A binder for this site has to cover exposed hydrophobic side chains while satisfying the polar groups around them. The target, an XRE family transcriptional regulator from Anaerococcus, presents a leucine and a tyrosine among arginines, an aspartate, and several hydroxyl and amide side chains. Everything said here about binding comes from computed structures and outcomes, not measurements.

Target sequence: MTTIIVKRKEDLLRLVNNLSSLRKEKGMNQTELGEKVGVSRQTISLIERGDYNPSIVVALSLARVFEVKVEDIFILEEINE

Starting minibinder, 75 residues: SEEELGPEGLRLMARAERAADEVMDELDRRNPASAEMPSRELINVVAREVLRRSRDPRFRRAFRRFLRENMLRGQ

The two are predicted to dock like this:
Amino acid sequence: MTTIIVKRKEDLLRLVNNLSSLRKEKGMNQTELGEKVGVSRQTISLIERGDYNPSIVVALSLARVFEVKVEDIFILEEINE
Amino acid sequence: SEEELGPEGLRLMARAERAADEVMDELDRRNPASAEMPSRELINVVAREVLRRSRDPRFRRAFRRFLRENMLRGQ
């Protein structure tokens, strides 16, 4: 019997974002951004801190607001060395 | 994986996300400063209220899954 523990992919990856910087570049506060993508200021705040993974719809809406690709806002980074 | 995500499970997960967002919208109106709360505290307030509003065991199970998958790792 193999005792190899299969680590979930998400345990080897972290989601990084530059949403706060993009928002500030456009001169928007969190409330304004939330209104454009249909979520609360609280939701934007949690996303910017990395404590809430947005739905694909919200992620695509954010990309549209900033006229960039989702990968320009949200980046998966490997934890492996 | 024994718990399914059939059509009903997917609908419940979507409802869970909407329910969390509705509570966050209400917090924004009643106490806008809540956006400055530590993330764990804010998420706990939202989760408590979502779970208080629904007695459906299937919805409650879906909502707890939604939290685990999409919000701060429950620590």
């Amino acid at each position: 019997m193999t005792t190899i523990i299969v680590k979930r992919k998400e345990d080897l990856l972290r989601l990084v974002n530059n949403l706060s910087s993009l928002r500030k570049e456009k001169g928007m506060n969190q409330t304004e951004l939330g209104e454009k993508v249909g979520v609360s200021r609280q939701t934007i705040s949690l996303i910017e801190r990395g404590d809430y993974n947005p739905s694909i719809v919200v992620a695509l809406s954010l990309a549209r607001v900033f006229e960039v690709k989702v990968e320009d806002i949200f980046i998966l980074e490997e934890i492996n060395e | 994986s024994e718990e399914e995500l059939g059509p009903e499970g997917l609908r419940l997960m979507a409802r869970a996300e909407r329910a969390a967002d509705e509570v966050m919208d209400e917090l924004d109106r009643r106490n806008p400063a809540s956006a400055e709360m530590p993330s764990r505290e804010l998420i706990n307030v939202v989760a408590r209220e979502v779970l208080r509003r629904s007695r459906d065991p299937r919805f409650r199970r879906a909502f707890r899954r939604f939290l685990r998958e999409n919000m701060l790792r429950g620590q």

Each variant was made from the working design, the best one so far, and compared with it. All mutations were in the binder, and target residues are marked as such.

The first variant changed M to A at position 37, a loop residue whose backbone hydrogen bonded to target R49. Upon this mutation, the complex was predicted to form far less readily. No reliable binding arrangement emerged. Alanine has the same backbone groups, so the methionine side chain may have helped to shape the loop.

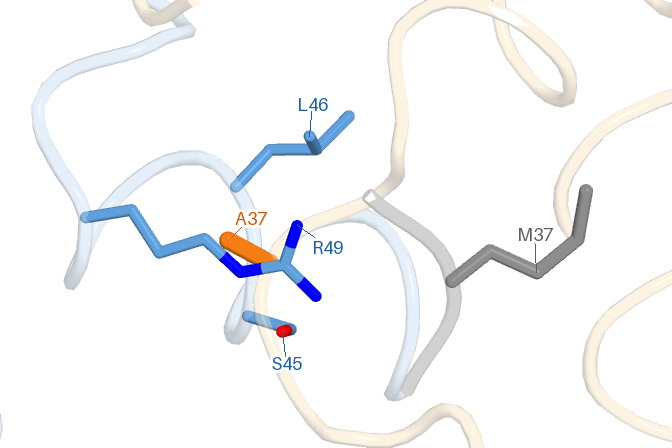
M to A at position 37, overlaid on the earlier pose near target S45, L46 and R49, with the old side chain gray, the new one orange and target residues blue. The close-ups each come from a single predicted structure, whose polar contacts are dashed; the text follows the consensus of the predictions, so the two can differ.

The next variant combined P to L at position 38 with L to I at position 72, both in loops. P38 grazed target R49, while L72 lay against target D51 and shared a backbone hydrogen bond with it. In the prediction, this mutant looked like a large step backward. It could not be placed with confidence. Losing proline's rigidity or adding a branch beside the backbone could each have been responsible.

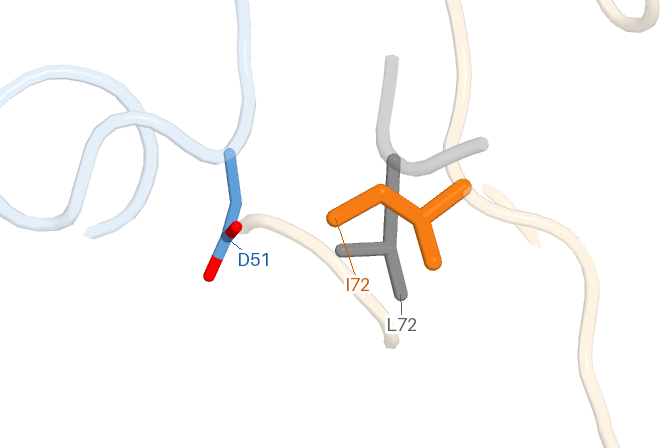
L to I at position 72, overlaid on the earlier pose beside target D51.

D to A at position 25 was paired with M to R at position 37. D25, in helix 1, brushed target V39 and S40, and M37 made its backbone bond to target R49. The computed binding call was a large loss. The binder found no settled position. Since alanine at 37 had also fared badly, losing methionine was a simpler explanation than charge repulsion alone.

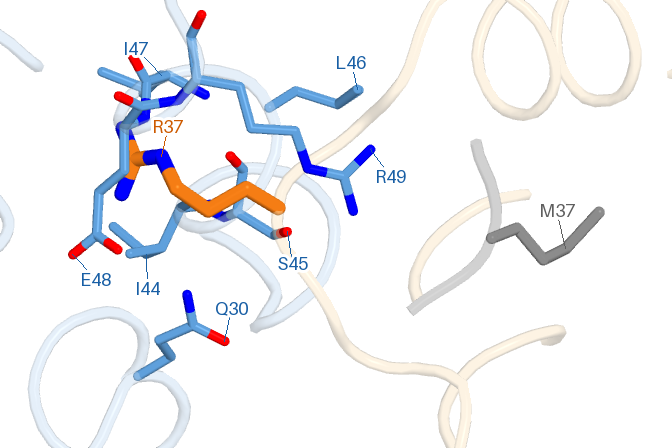
M to R at position 37, overlaid on the earlier pose near target S45, L46, E48 and R49.

D to A at position 25 also came with S to A at position 34, where the serine in helix 2 hydrogen bonded to target Q42. With these mutations, the modelled complex formed more readily, and both entered the working design. A25 only grazed target S40, and A34 target Q42. Elsewhere, binder E17 gained packing and a hydrogen bond with target Y52, plus a bond to the backbone of target S55, while binder A35 lost contacts with target R41, Q42 and S45. The binder may have settled differently, though neither mutation could be credited alone.

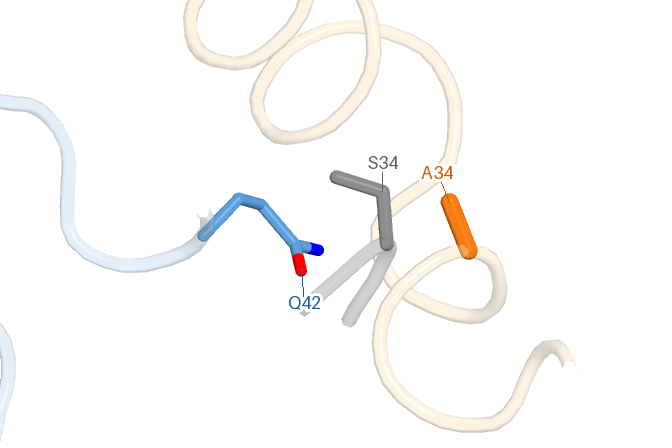
S to A at position 34, beside target Q42.

Then came L to Y at position 42 and F to Y at position 66. L42, in helix 3, rested on target L46, and F66, in helix 4, on target Y52. As modelled, this mutant looked like a big step backward. No dependable complex was obtained. Extra bulk or buried hydroxyls probably suited this hydrophobic patch poorly.

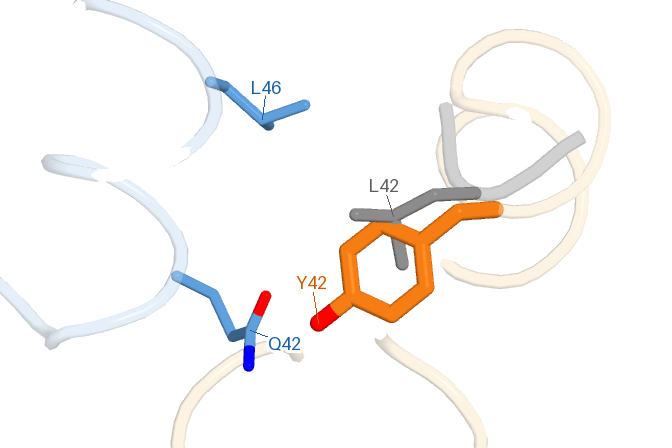
L to Y at position 42, near target Q42 and L46.

Another variant changed S to D at position 1 and D to H at position 28. S1 lightly touched target R8, while D28, in helix 1, formed a salt bridge with target R41 and both packed and hydrogen bonded with target Q42. The predicted call was a loss. D1 had no lasting contact. H28 kept the contacts with target Q42 but offered target R41 only a hydrogen bond, and binder A35 and M37 lost their backbone bonds to target R49. The missing charge pair was a plausible cause, though it was not tested alone.

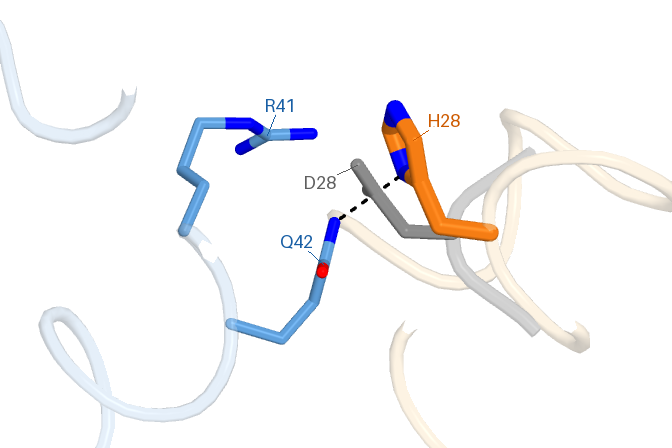
D to H at position 28, near target R41 and Q42.

R to K at position 73 altered a loop residue with no stable target contact in the working design. Upon this mutation, the complex was predicted to form about as readily, and arginine stayed. K73 grazed target N53, and binder N70 lost a hydrogen bond to that residue's backbone. Apparently either positive side chain could serve here.

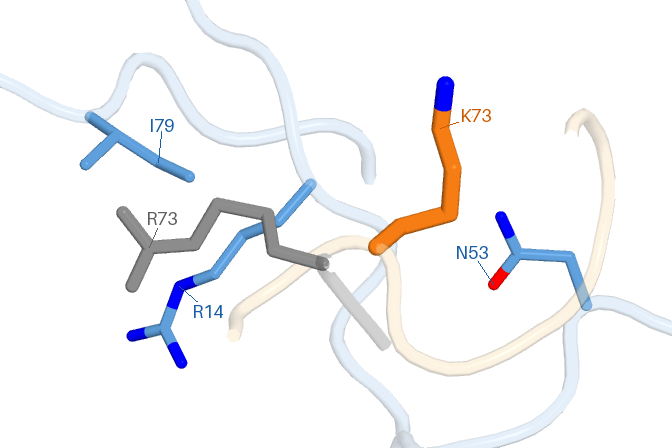
R to K at position 73, near target R14, N53 and I79.

A to G at position 35 accompanied S to Y at position 39. The A35 backbone, in helix 2, bonded to target R49. S39, in helix 3, hydrogen bonded to target R49 and D51 and sat against the latter. The mutant looked like a major step backward in the prediction. Its placement was uncertain. Glycine may have loosened the helix, or tyrosine may have crowded a small polar site.

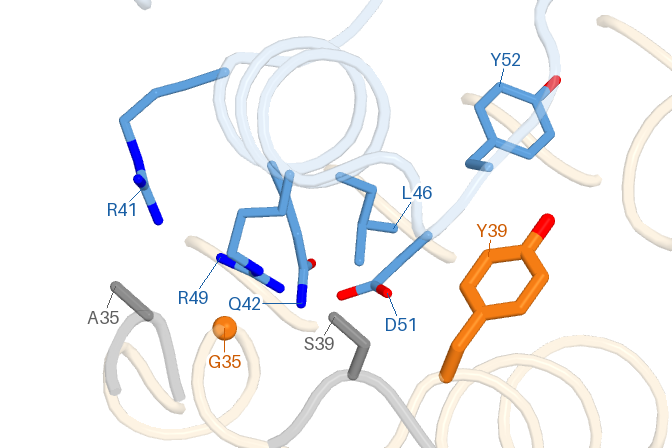
S to Y at position 39 and A to G at position 35, near target R41, Q42, R49 and D51.

D to L at position 21 was combined with R to E at position 68. D21, in helix 1, packed against target V39 and S40 and hydrogen bonded to target S40 and T43, whereas R68, in helix 4, had no regular target partner. The computed call was a loss. L21 packed against target T43 and Y52, and E68 remained out of contact. Binder A35 regained its contacts with target R41, Q42 and S45, but D28 lost its salt bridge. The new packing probably failed to repay the lost polar bonds, although the charge reversal could also have mattered.

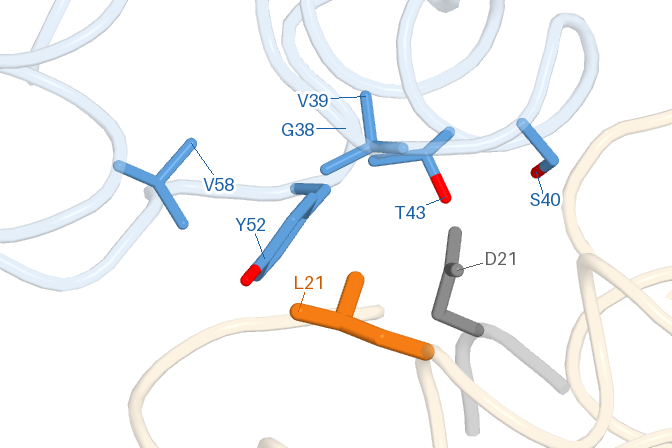
D to L at position 21, near target V39, S40, T43 and Y52.

D to P at position 21 changed the same hydrogen bonding residue, alongside A to G at position 34, which just reached target Q42. With both mutations, the complex was expected to form far less readily. No clear docking emerged. Proline and glycine both tend to destabilize helices, so distortion may have compounded the loss of the aspartate.

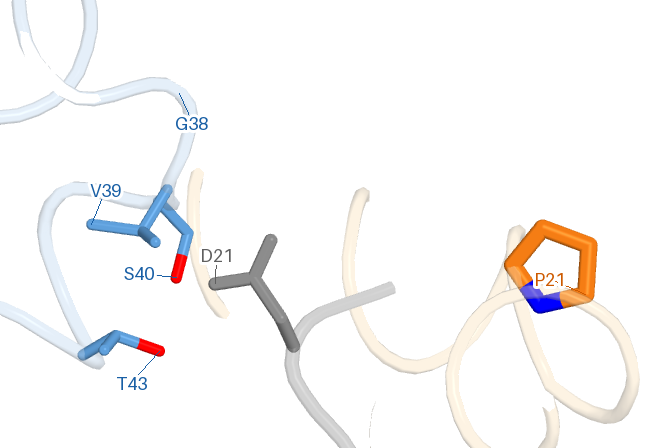
D to P at position 21, overlaid on the earlier pose near target V39, S40 and T43.

S to T at position 39 added a methyl group to the residue linking target R49 and D51. Honestly, the modelled mutant looked like a wash, and serine stayed. T39 held on to target D51 but not target R49. The backbone bonds from binder A35 and M37 to target R49, and from binder L72 to target D51, also disappeared, suggesting that they were dispensable.

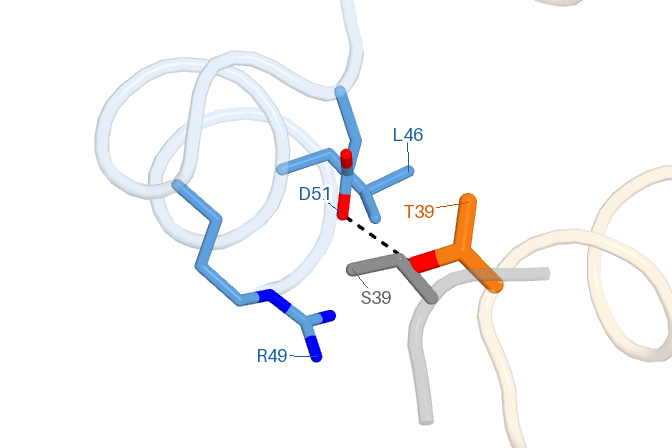
S to T at position 39, near target L46, R49 and D51.

N to R at position 44 changed a helix 3 residue that made no persistent contact with the target. The predicted call was a gain, and R44 joined the working design. The arginine made no persistent contact either, so the contacts did not explain the result.

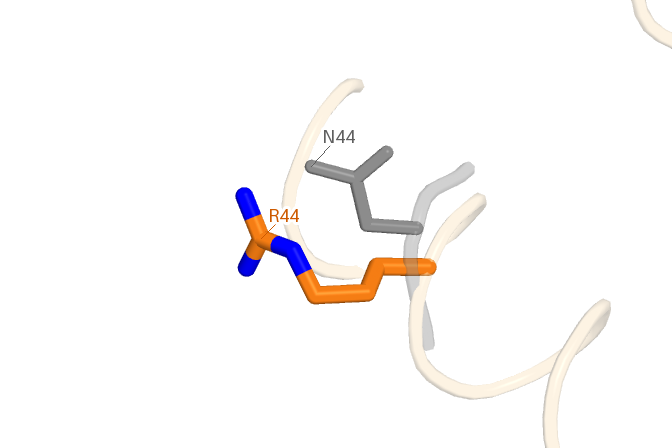
N to R at position 44, with no target residue close enough to be drawn.

M to F at position 71 replaced a helix 4 side chain that leaned on target Y52. Upon this mutation, the complex was predicted to form far less readily. Yet F71 packed against both target Y52 and L46. The contacts alone gave no explanation, though a rigid ring may have fitted less comfortably than flexible methionine.

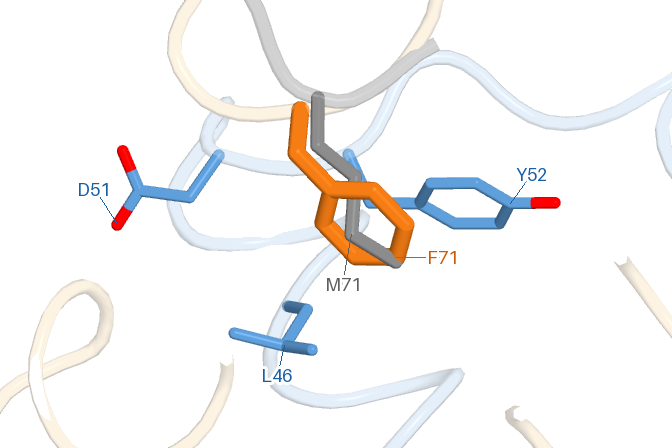
M to F at position 71, near target L46, D51 and Y52.

M to E at position 24 came with I to M at position 43. M24, in helix 1, lay across target Q42, T43 and L46, and I43, in helix 3, also met target L46. This mutant looked like a large step backward when modelled. It had no trustworthy binding geometry. Burying a charge beside leucine was a likely cost, but the change of shape at 43 could have contributed.

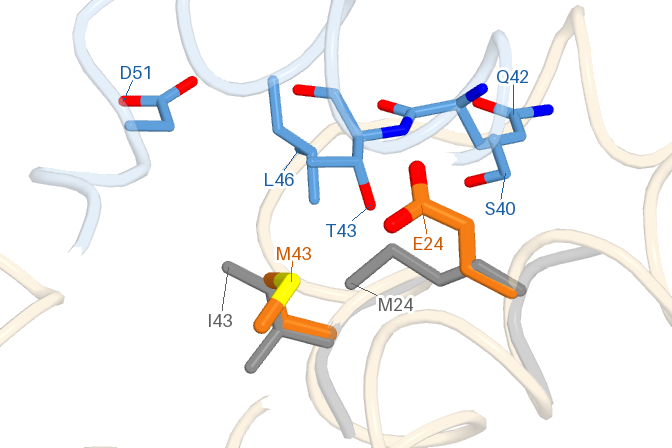
M to E at position 24 and I to M at position 43, overlaid on the earlier pose near target Q42, T43 and L46.

E to I at position 17 changed a helix 1 residue that packed and hydrogen bonded with target Y52 and S55. The computed call was a large loss. I17 merely brushed target Y52. Isoleucine is shorter and its side chain cannot hydrogen bond, so glutamate's reach and carboxylate probably mattered here.

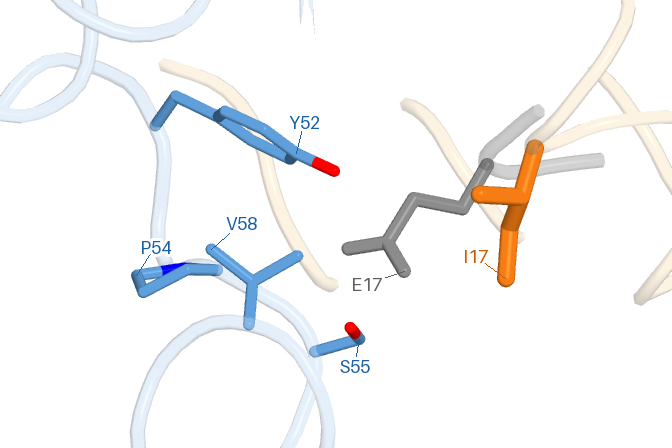
E to I at position 17, near target Y52, P54, S55 and V58.

A to D at position 35 altered a residue that by then only skimmed target R41, Q42 and R49. With this mutation, the modelled complex formed less readily. D35 made a salt bridge with target R41, while binder M37 lost its backbone bond to target R49. That bond had seemed dispensable earlier, so perhaps aspartate suited helix 2 poorly, or added little at an arginine already paired with binder D28.

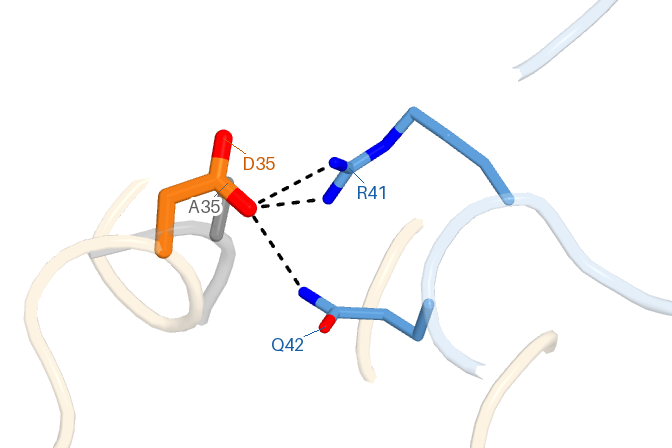
A to D at position 35, near target R41 and Q42.

The best design overall carried D to A at position 25, S to A at position 34 and N to R at position 44, and was predicted to bind far better than the start.

Final sequence: SEEELGPEGLRLMARAERAADEVMAELDRRNPAAAEMPSRELIRVVAREVLRRSRDPRFRRAFRRFLRENMLRGQ

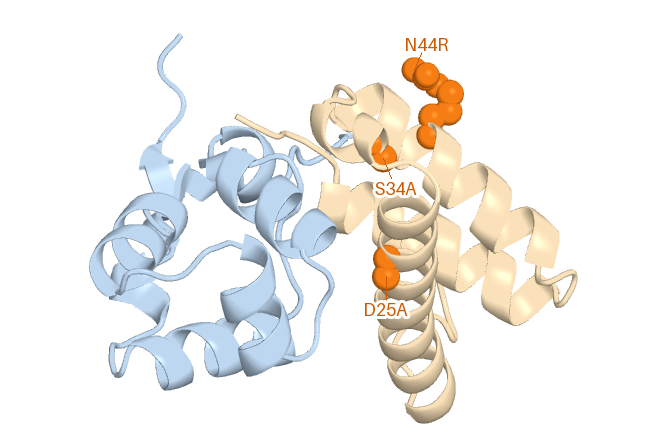
The final complex, with the target pale blue, the binder pale orange and the side chains that differ from the start as orange spheres.

Taken together, the predictions favored a hydrophobic center, with binder M24, L42 and I43 on target L46, and binder F66, M71 and the polar N70 against target Y52. Methionine was preferred to phenylalanine at 71, while the other hydrophobic positions in this center were changed only in pairs. Around it they favored acidic side chains along helix 1: E17 for target Y52 and S55, D21 for target S40 and T43, and D28 for target R41 and Q42, with the cleanest evidence at 17. They also favored methionine at 37, a small hydroxyl side chain at 39, alanines at 25 and 34 taken together, and arginine at 44. They argued against larger aromatics or a charge in the center, hydrophobic replacements for those three acids, aspartate at 35 and, more tentatively, proline or glycine in the interface helices.